# Editing an antibody against profilin

The target is profilin from Dictyosteliales.

Target sequence: MIERKDKFYKEFLENNLFYATIILNLNGASIAYNKSPQMGEADQIIKGFKNIKKWNTIQLMGEQYNIYIRENNRVYGQNEKHGCIVVKTKKAYIIGVYIKKLELLPRVSYMEKFCKTYEEEDIIKADEKEKFVF

Starting antibody Fv, numbered sequentially along each chain: VH: QVQLVQSGAEVKKPGASVKVSCKASGYTSPLAVIHWVRQAPGQGLEWMGETLLYYGPVTYNEKFKGKATMTRDTSTSTAYMELSSLRSEDTAVYYCTIRDLRRGGLRYWGQGTLVTVSS VL: DIVMTQTPLSLSVTPGQPASISCRSSQSLLVSDGDSFLEWYLQKPGQSPKLLIYKASNRASGVPDRFSGSGSGTDFTLKISRVEAEDVGVYYCFQVLQSPLTFGQGTKLEIK

Predicted structure:
């Protein structure tokens, strides 16, 4: 018997669409990941979204990516080996890294669906409840 | 609304090249992807490759690497496909079609460009 | 490469009767969020292909509700509940999970 919250994180961390998956709260602390971010990478992401039009590169797990698409709450980056999708939700930063030669459509579709569900409460309500208790 | 208008039919000799254009109008999404699909006479559809209309890499079906070159002009929202070293088996209708990565499906199709290769 | 196999390759149907077209992929098209990246297209005689179904079961805007898609993973079906004369053409399934993107061979639908 798996709670909806546990299944939700497990699905994100164990999907076969992304090489790496990371969730950071809005203060930059790691909520969940299957590959560890490096020191300073969360701060860079927070700063980048504050001035998204001037944000040209992003570092993830020690690799640099050139940002080629910037939207209100998301950026798309690539390097020689990988691509990345980084979404700022109202509650967290959601990060997916994928192997570059793979099709972007299923990865964009997955991230849209995951981020929408993440904002729709079951996981975030639990996180907010635990946070407020302390 | 969104329209894809392709360049007109071409008749070429073996060994020549041809460049097909596909102008997208009424479409502004940075996540627009142009696909190229061919259809030889009496045959089915075959995917040739894709590129983001405004930025990003071209992804080729390996079968067409070296045969097809896909480019774009973002200032005019126009995609191009050049076919080199034409042979009679390259005779086909070539379609451009567009997908938005945040929506499903190839929703808008050009009218097709017939390329005929004959001696 | 993911191979897409359609059956039948040709179908002759009396108007008003149902039709069913099968599409099988050599690899699963299912992703962990429950979506299958399979599309259906109709190419009417002399026309460009037109989208009918995306993500296995979602009808595109303007597609009549007599068209329905079903299936998941490797086995997919397009059904037409009551065939009309305007439904004549070639139907293609198309996988969009993995490059190279691949079409089925096509199923030609004709009216008896």
């Amino acid at each position: 018997m798996i709670e909806r919250k546990d299944k939700f994180y497990k699905e994100f961390l164990e999907n076969n669409l992304f090489y790496a998956t990371i969730i950071l709260n809005l203060n930059g602390a790691s909520i969940a990941y299957n590959k560890s971010p490096q020191m300073g990478e969360a701060d860079q992401i927070i700063k980048g979204f504050k001035n998204i039009k001037k944000w040209n590169t992003i570092q993830l797990m020690g690799e640099q990516y050139n940002i080629y698409i910037r939207e209100n709450n998301r950026v798309y980056g690539q390097n020689e080996k990988h691509g990345c999708i980084v979404v700022k939700t109202k509650k967290a930063y959601i990060i997916g890294v994928y192997i570059k030669k793979l099709e972007l459509l299923p990865r964009v579709s997955y991230m849209e669906k995951f981020c929408k569900t993440y904002e729709e409460e079951d996981i975030i309500k639990a996180d907010e409840k635990e946070k407020f208790v302390f | 609304q969104v329209q894809l208008v392709q360049s007109g039919a071409e008749v070429k000799k073996p060994g020549a090249s041809v460049k097909v254009s596909c102008k997208a109008s009424g479409y502004t999404s940075p996540l627009a992807v142009i696909h190229w699909v061919r259809q030889a006479p009496g045959q089915g559809l075959e995917w040739m490759g894709e590129t983001l209309l405004y930025y990003g890499p071209v992804t080729y079906n390996e079968k067409f690497k070296g045969k097809a070159t896909m480019t774009r002009d973002t200032s005019t929202s126009t995609a191009y496909m050049e076919l080199s070293s034409l042979r009679s088996e390259d005779t086909a209708v070539y379609y451009c079609t567009i997908r938005d990565l945040r929506r499903g499906g190839l929703r808008y199709w050009g009218q097709g460009t017939l390329v005929t290769v004959s001696s | 490469d993911i191979v897409m196999t359609q059956t039948p390759l040709s179908l002759s149907v009396t108007p008003g009767q149902p039709a069913s077209i099968s599409c099988r992929s050599s690899q699963s098209l299912l992703v962990s969020d429950g979506d299958s990246f399979l599309e259906w297209y109709l190419q009417k005689p002399g026309q460009s292909p037109k989208l009918l179904i995306y993500k296995a079961s979602n009808r595109a805007s303007g597609v009549p509700d007599r068209f329905s898609g079903s299936g998941s993973g490797t086995d997919f079906t397009l059904k037409i509940s009551r065939v009309e004369a305007e439904d004549v053409g070639v139907y293609y399934c198309f996988q969009v999970l993995q490059s190279p993107l691949t079409f089925g061979q096509g199923t030609k639908l004709e009216i008896k």

Every structure and binding outcome here comes from computation, and nothing was measured.

## Variant 1

Problem: How do heavy-chain L31F (CDR-H1) and light-chain L101F (CDR-L3) compare with the starting design, our first incumbent?

Solution: Predicted affinity falls, so the incumbent stays. Heavy-chain F31 reaches beyond target Y76 to I69 and E71, while light-chain 101 still rests against target E103. Heavy-chain R102 loses its salt bridge to target E71, which may outweigh the added packing.

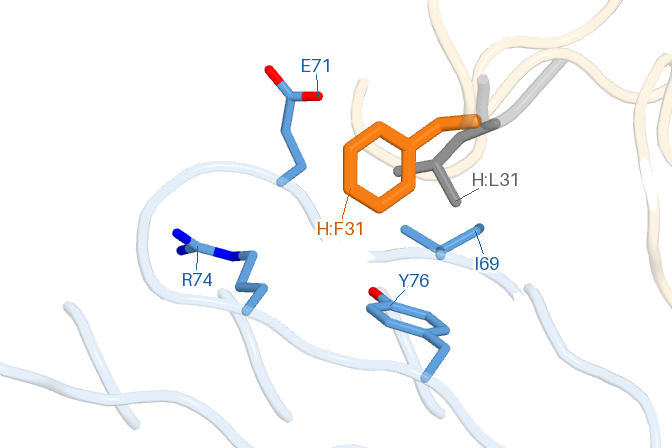
Heavy-chain L31F near target I69, E71 and Y76, with the old side chain gray, the new orange and target residues blue. Dashes in these pictures mark polar contacts in a single prediction; the text counts only contacts that most of the models share.

## Variant 2

Problem: What follows from light-chain D33Y (CDR-L1) and L101S?

Solution: This is expected to be a much weaker binder and is discarded. Tyrosine keeps the packing against target Y110 and K113 but loses a backbone hydrogen bond to K113, along with the charge complementing that lysine. Serine trades packing on target E103 for a hydrogen bond. Either edit could be responsible.

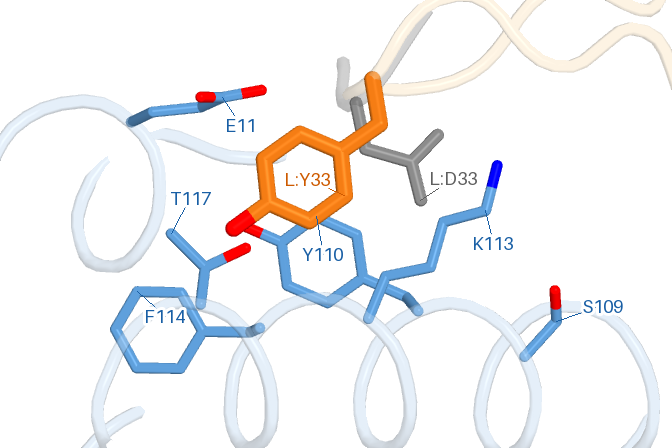
Light-chain D33Y near target Y110 and K113.

## Variant 3

Problem: What about heavy-chain P30D with light-chain S99A?

Solution: The incumbent holds, as predicted affinity drops. Proline lay against target E71, whereas aspartate, perhaps repelled by that acid, only grazes I69. Alanine gives up most of serine's contact with target E103.

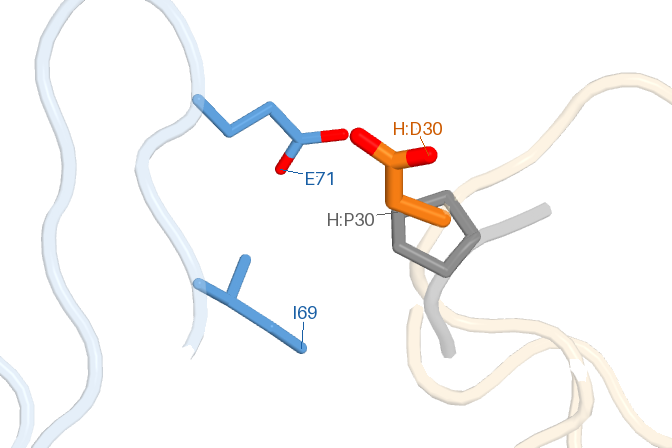
Heavy-chain P30D near target I69 and E71.

## Variant 4

Problem: How do heavy-chain Y55L (CDR-H2) and L101P (CDR-H3) fare with light-chain F37E (CDR-L1)?

Solution: Predicted affinity falls steeply, and the edits are dropped. The complex cannot be modelled reliably, so the new contacts are unknown. Previously, heavy-chain Y55 touched target Y68, while heavy-chain L101 and light-chain F37 covered the target helix around L105. Proline may distort the loop, and glutamate probably suits that hydrophobic surface poorly.

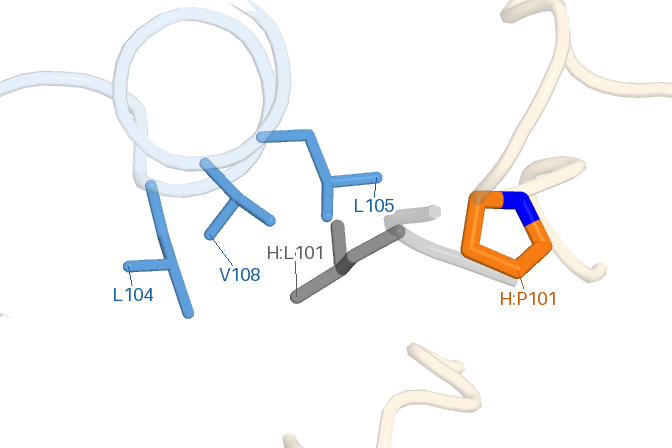
Heavy-chain L101P with target L104, L105 and V108.

## Variant 5

Problem: What happens with heavy-chain Y55A and light-chain L97E (CDR-L3)?

Solution: Predicted affinity rises, making this the incumbent. Where leucine leaned on target P106, glutamate forms a salt bridge with R107 and a backbone-to-backbone hydrogen bond with E103. Alanine nearly leaves target Y68, but heavy-chain P57 now meets it. Light-chain S32 also gains hydrogen bonds to target N16. The charge pair is a plausible cause, though neither edit is tested alone.

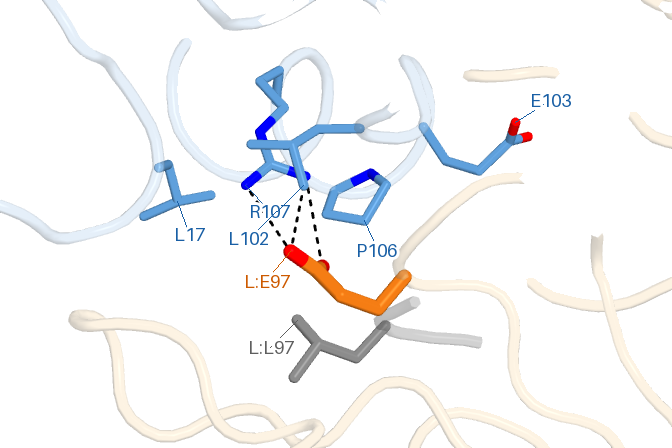
Light-chain L97E near target E103, P106 and R107.

## Variant 6

Problem: Do heavy-chain R103Y and light-chain V96F change anything?

Solution: Predicted affinity stays about level, so neither is kept. Heavy-chain 103 has no lasting target contact in either form. Phenylalanine presses on target E103 and P106, which valine only brushed, but heavy-chain L101 loses target L104. Gains and losses may cancel.

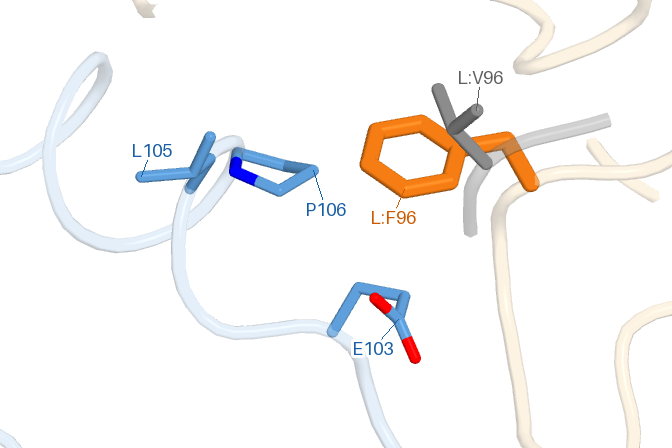
Light-chain V96F near target E103, L105 and P106.

## Variant 7

Problem: What is the effect of heavy-chain G56Q and light-chain D35T?

Solution: Expected binding is essentially unchanged, and the incumbent remains. Glutamine loses glycine's faint touch on target Y68. Threonine gives up a salt bridge to target K113, suggesting that this pairing is dispensable.

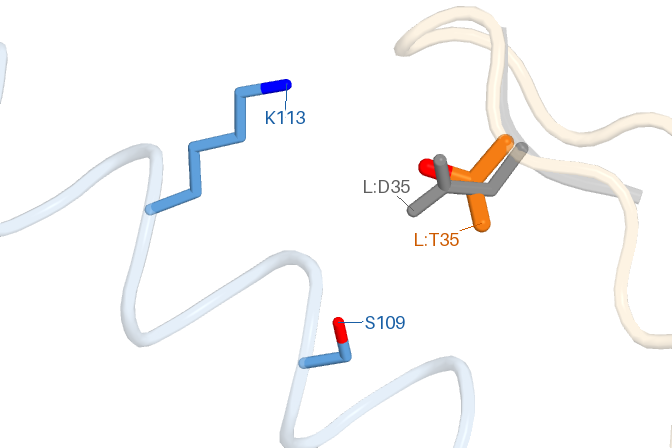
Light-chain D35T near target S109 and K113.

## Variant 8

Problem: What do heavy-chain L52F, L101I and R102K do together?

Solution: The variant is expected to be a stronger binder and becomes the incumbent. Phenylalanine, like leucine, covers target Y68 and I69. Isoleucine keeps target L104 and exchanges L105 and V108 for Y76. Lysine retains both salt bridges, to target E71 and E112, and picks up V108. A closer hydrophobic fit may explain the gain.

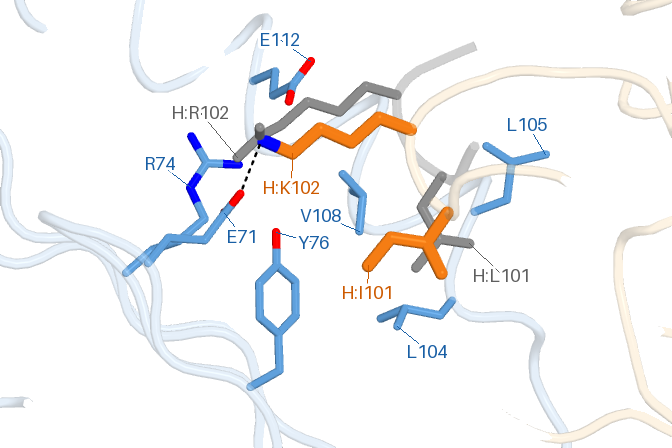
Heavy-chain R102K and L101I among target E71, Y76, L104, V108 and E112.

## Variant 9

Problem: How does light-chain L101Y perform alone?

Solution: It is expected to be a far weaker binder and is set aside. Leucine sat against target E103, but with tyrosine no dependable binding geometry emerges. The ring may crowd the site, consistent with the phenylalanine in variant 1.

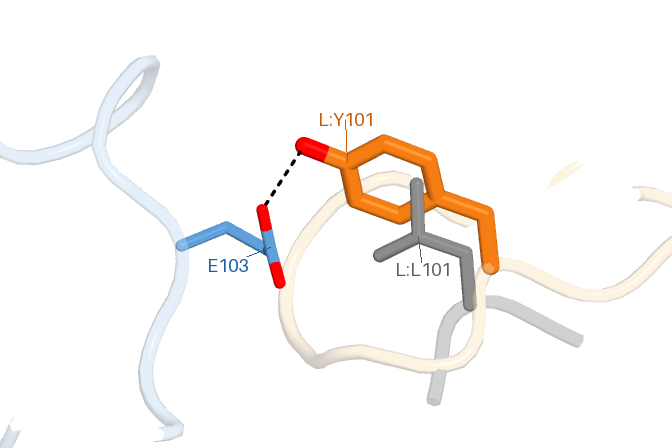
Light-chain L101Y with target E103.

## Variant 10

Problem: Where do light-chain V31Y, D33K and E97D lead?

Solution: Predicted affinity declines, leaving the incumbent in place. Tyrosine adds target P106 to valine's contact with L17, and D97 keeps the bridge to target R107. However, light-chain 33 loses target Y110 and the salt bridge it has by now formed with K113, plausibly through repulsion between lysines. Hydrogen bonds to target N16 are also lost.

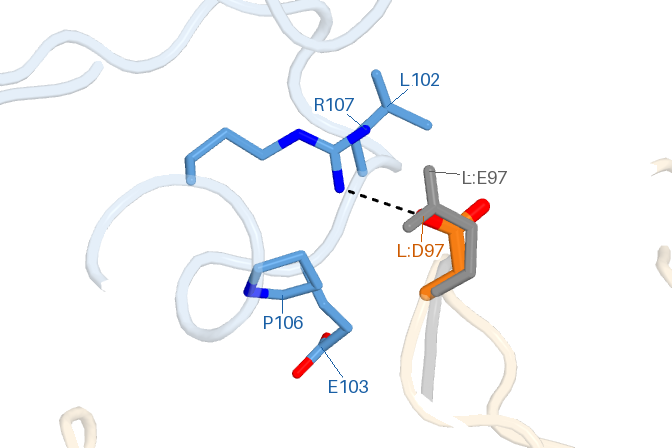
Light-chain E97D near target E103, P106 and R107.

## Variant 11

Problem: What if heavy-chain E50Y accompanies light-chain D33F and E97D?

Solution: Predicted affinity falls sharply, and none is retained. Tyrosine replaces a like-charge encounter with target E103 by a hydrogen bond. Yet F33 touches target K113 without pairing charges, and the shorter D97 here misses its bridge to target R107. Losing both salt bridges may dominate.

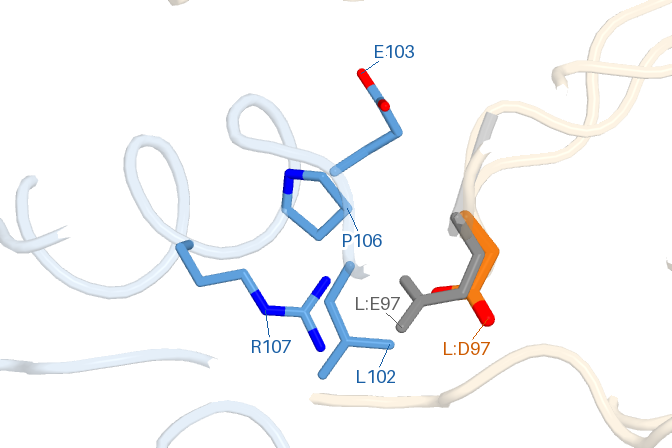
Light-chain E97D beside target L102, E103, P106 and R107.

## Variant 12

Problem: What comes of reverting with heavy-chain F52L and I101L?

Solution: A weaker binder is expected, so the incumbent stands. Heavy-chain 52 still touches target Y68 and I69, and heavy-chain 101 still touches Y76 and L104, so contacts do not explain the decline. At least one of heavy-chain F52 and I101 evidently contributes.

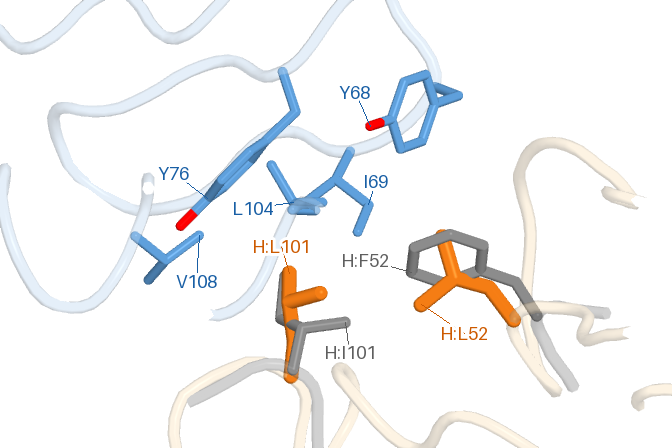
Heavy-chain I101L and F52L near target Y68, I69, Y76 and L104.

## Variant 13

Problem: How do heavy-chain G56T and light-chain D35N compare?

Solution: Predicted affinity hardly moves, and the incumbent continues. Threonine skims target Y68, as glycine did. Light-chain 35 and D33 both lose their bridges to target K113, but light-chain K55 no longer sits near that like charge, which may compensate.

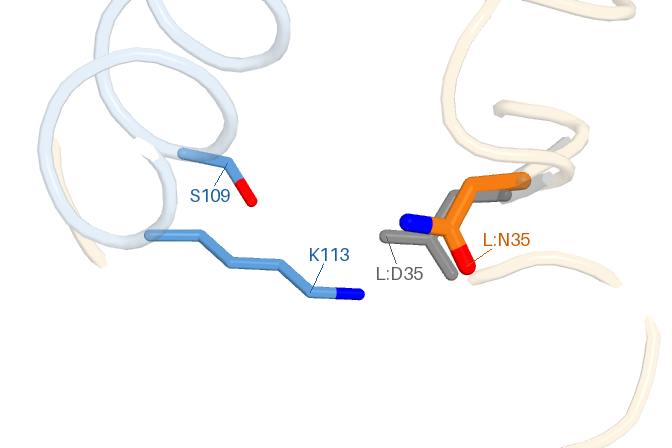
Light-chain D35N near target S109 and K113.

## Variant 14

Problem: What results from heavy-chain P30Y and light-chain K55H (CDR-L2)?

Solution: Predicted affinity goes down, and the pair is rejected. Tyrosine hydrogen-bonds to target E71, whereas proline only brushed I69. Histidine loses lysine's hydrogen bond to target S109, and light-chain bonds to target N16 disappear too. These losses may exceed the gain.

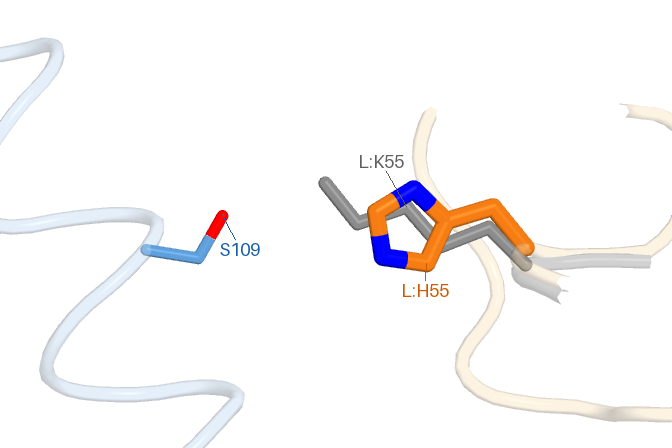
Light-chain K55H near target S109.

## Variant 15

Problem: What does light-chain F37W do alone?

Solution: It is expected to be a stronger binder and takes over as incumbent. Tryptophan keeps phenylalanine's packing on target L105 and P106 and extends to S109. The broader ring probably covers the helix better, even though light-chain K55 loses its hydrogen bond to S109.

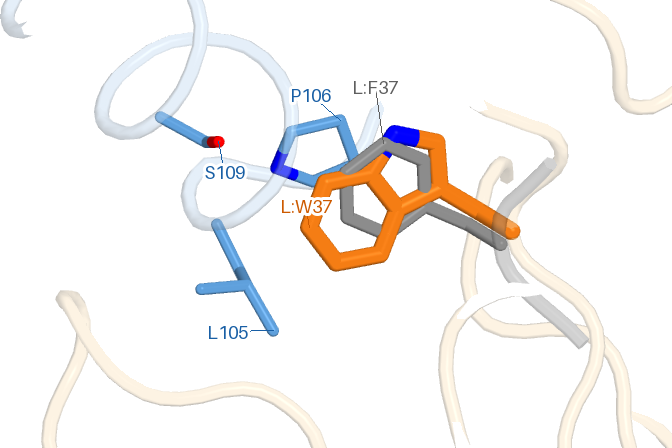
Light-chain F37W near target L105, P106 and S109.

## What this target wants

Variant 15 is the best overall, with predicted affinity far above the start. It carries heavy-chain L52F, Y55A, L101I and R102K, and light-chain F37W and L97E.

Final sequence: VH: QVQLVQSGAEVKKPGASVKVSCKASGYTSPLAVIHWVRQAPGQGLEWMGETFLYAGPVTYNEKFKGKATMTRDTSTSTAYMELSSLRSEDTAVYYCTIRDIKRGGLRYWGQGTLVTVSS VL: DIVMTQTPLSLSVTPGQPASISCRSSQSLLVSDGDSWLEWYLQKPGQSPKLLIYKASNRASGVPDRFSGSGSGTDFTLKISRVEAEDVGVYYCFQVEQSPLTFGQGTKLEIK

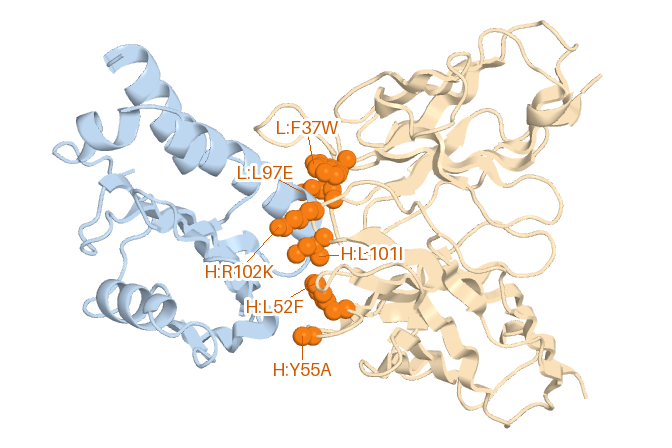
The final complex, with the target pale blue, the binder pale orange and changed side chains as orange spheres.

The predictions favor hydrophobic cover over the target's helix and neighboring strands: light-chain W37 on L105, P106 and S109, heavy-chain I101 on Y76 and L104, and heavy-chain F52 on Y68 and I69. Only the tryptophan's benefit is isolated.

Around that core, they favor complementary charges: light-chain E97 for target R107, heavy-chain K102 for target E71 and E112, and light-chain D33 beside target K113. Light-chain 35 and heavy-chain 56 appear tolerant.

They disfavor replacing light-chain L101, especially with tyrosine. Variants replacing light-chain D33 or heavy-chain P30, or combining heavy-chain P101 with light-chain E37, also have lower predicted affinity, although accompanying edits may share the blame.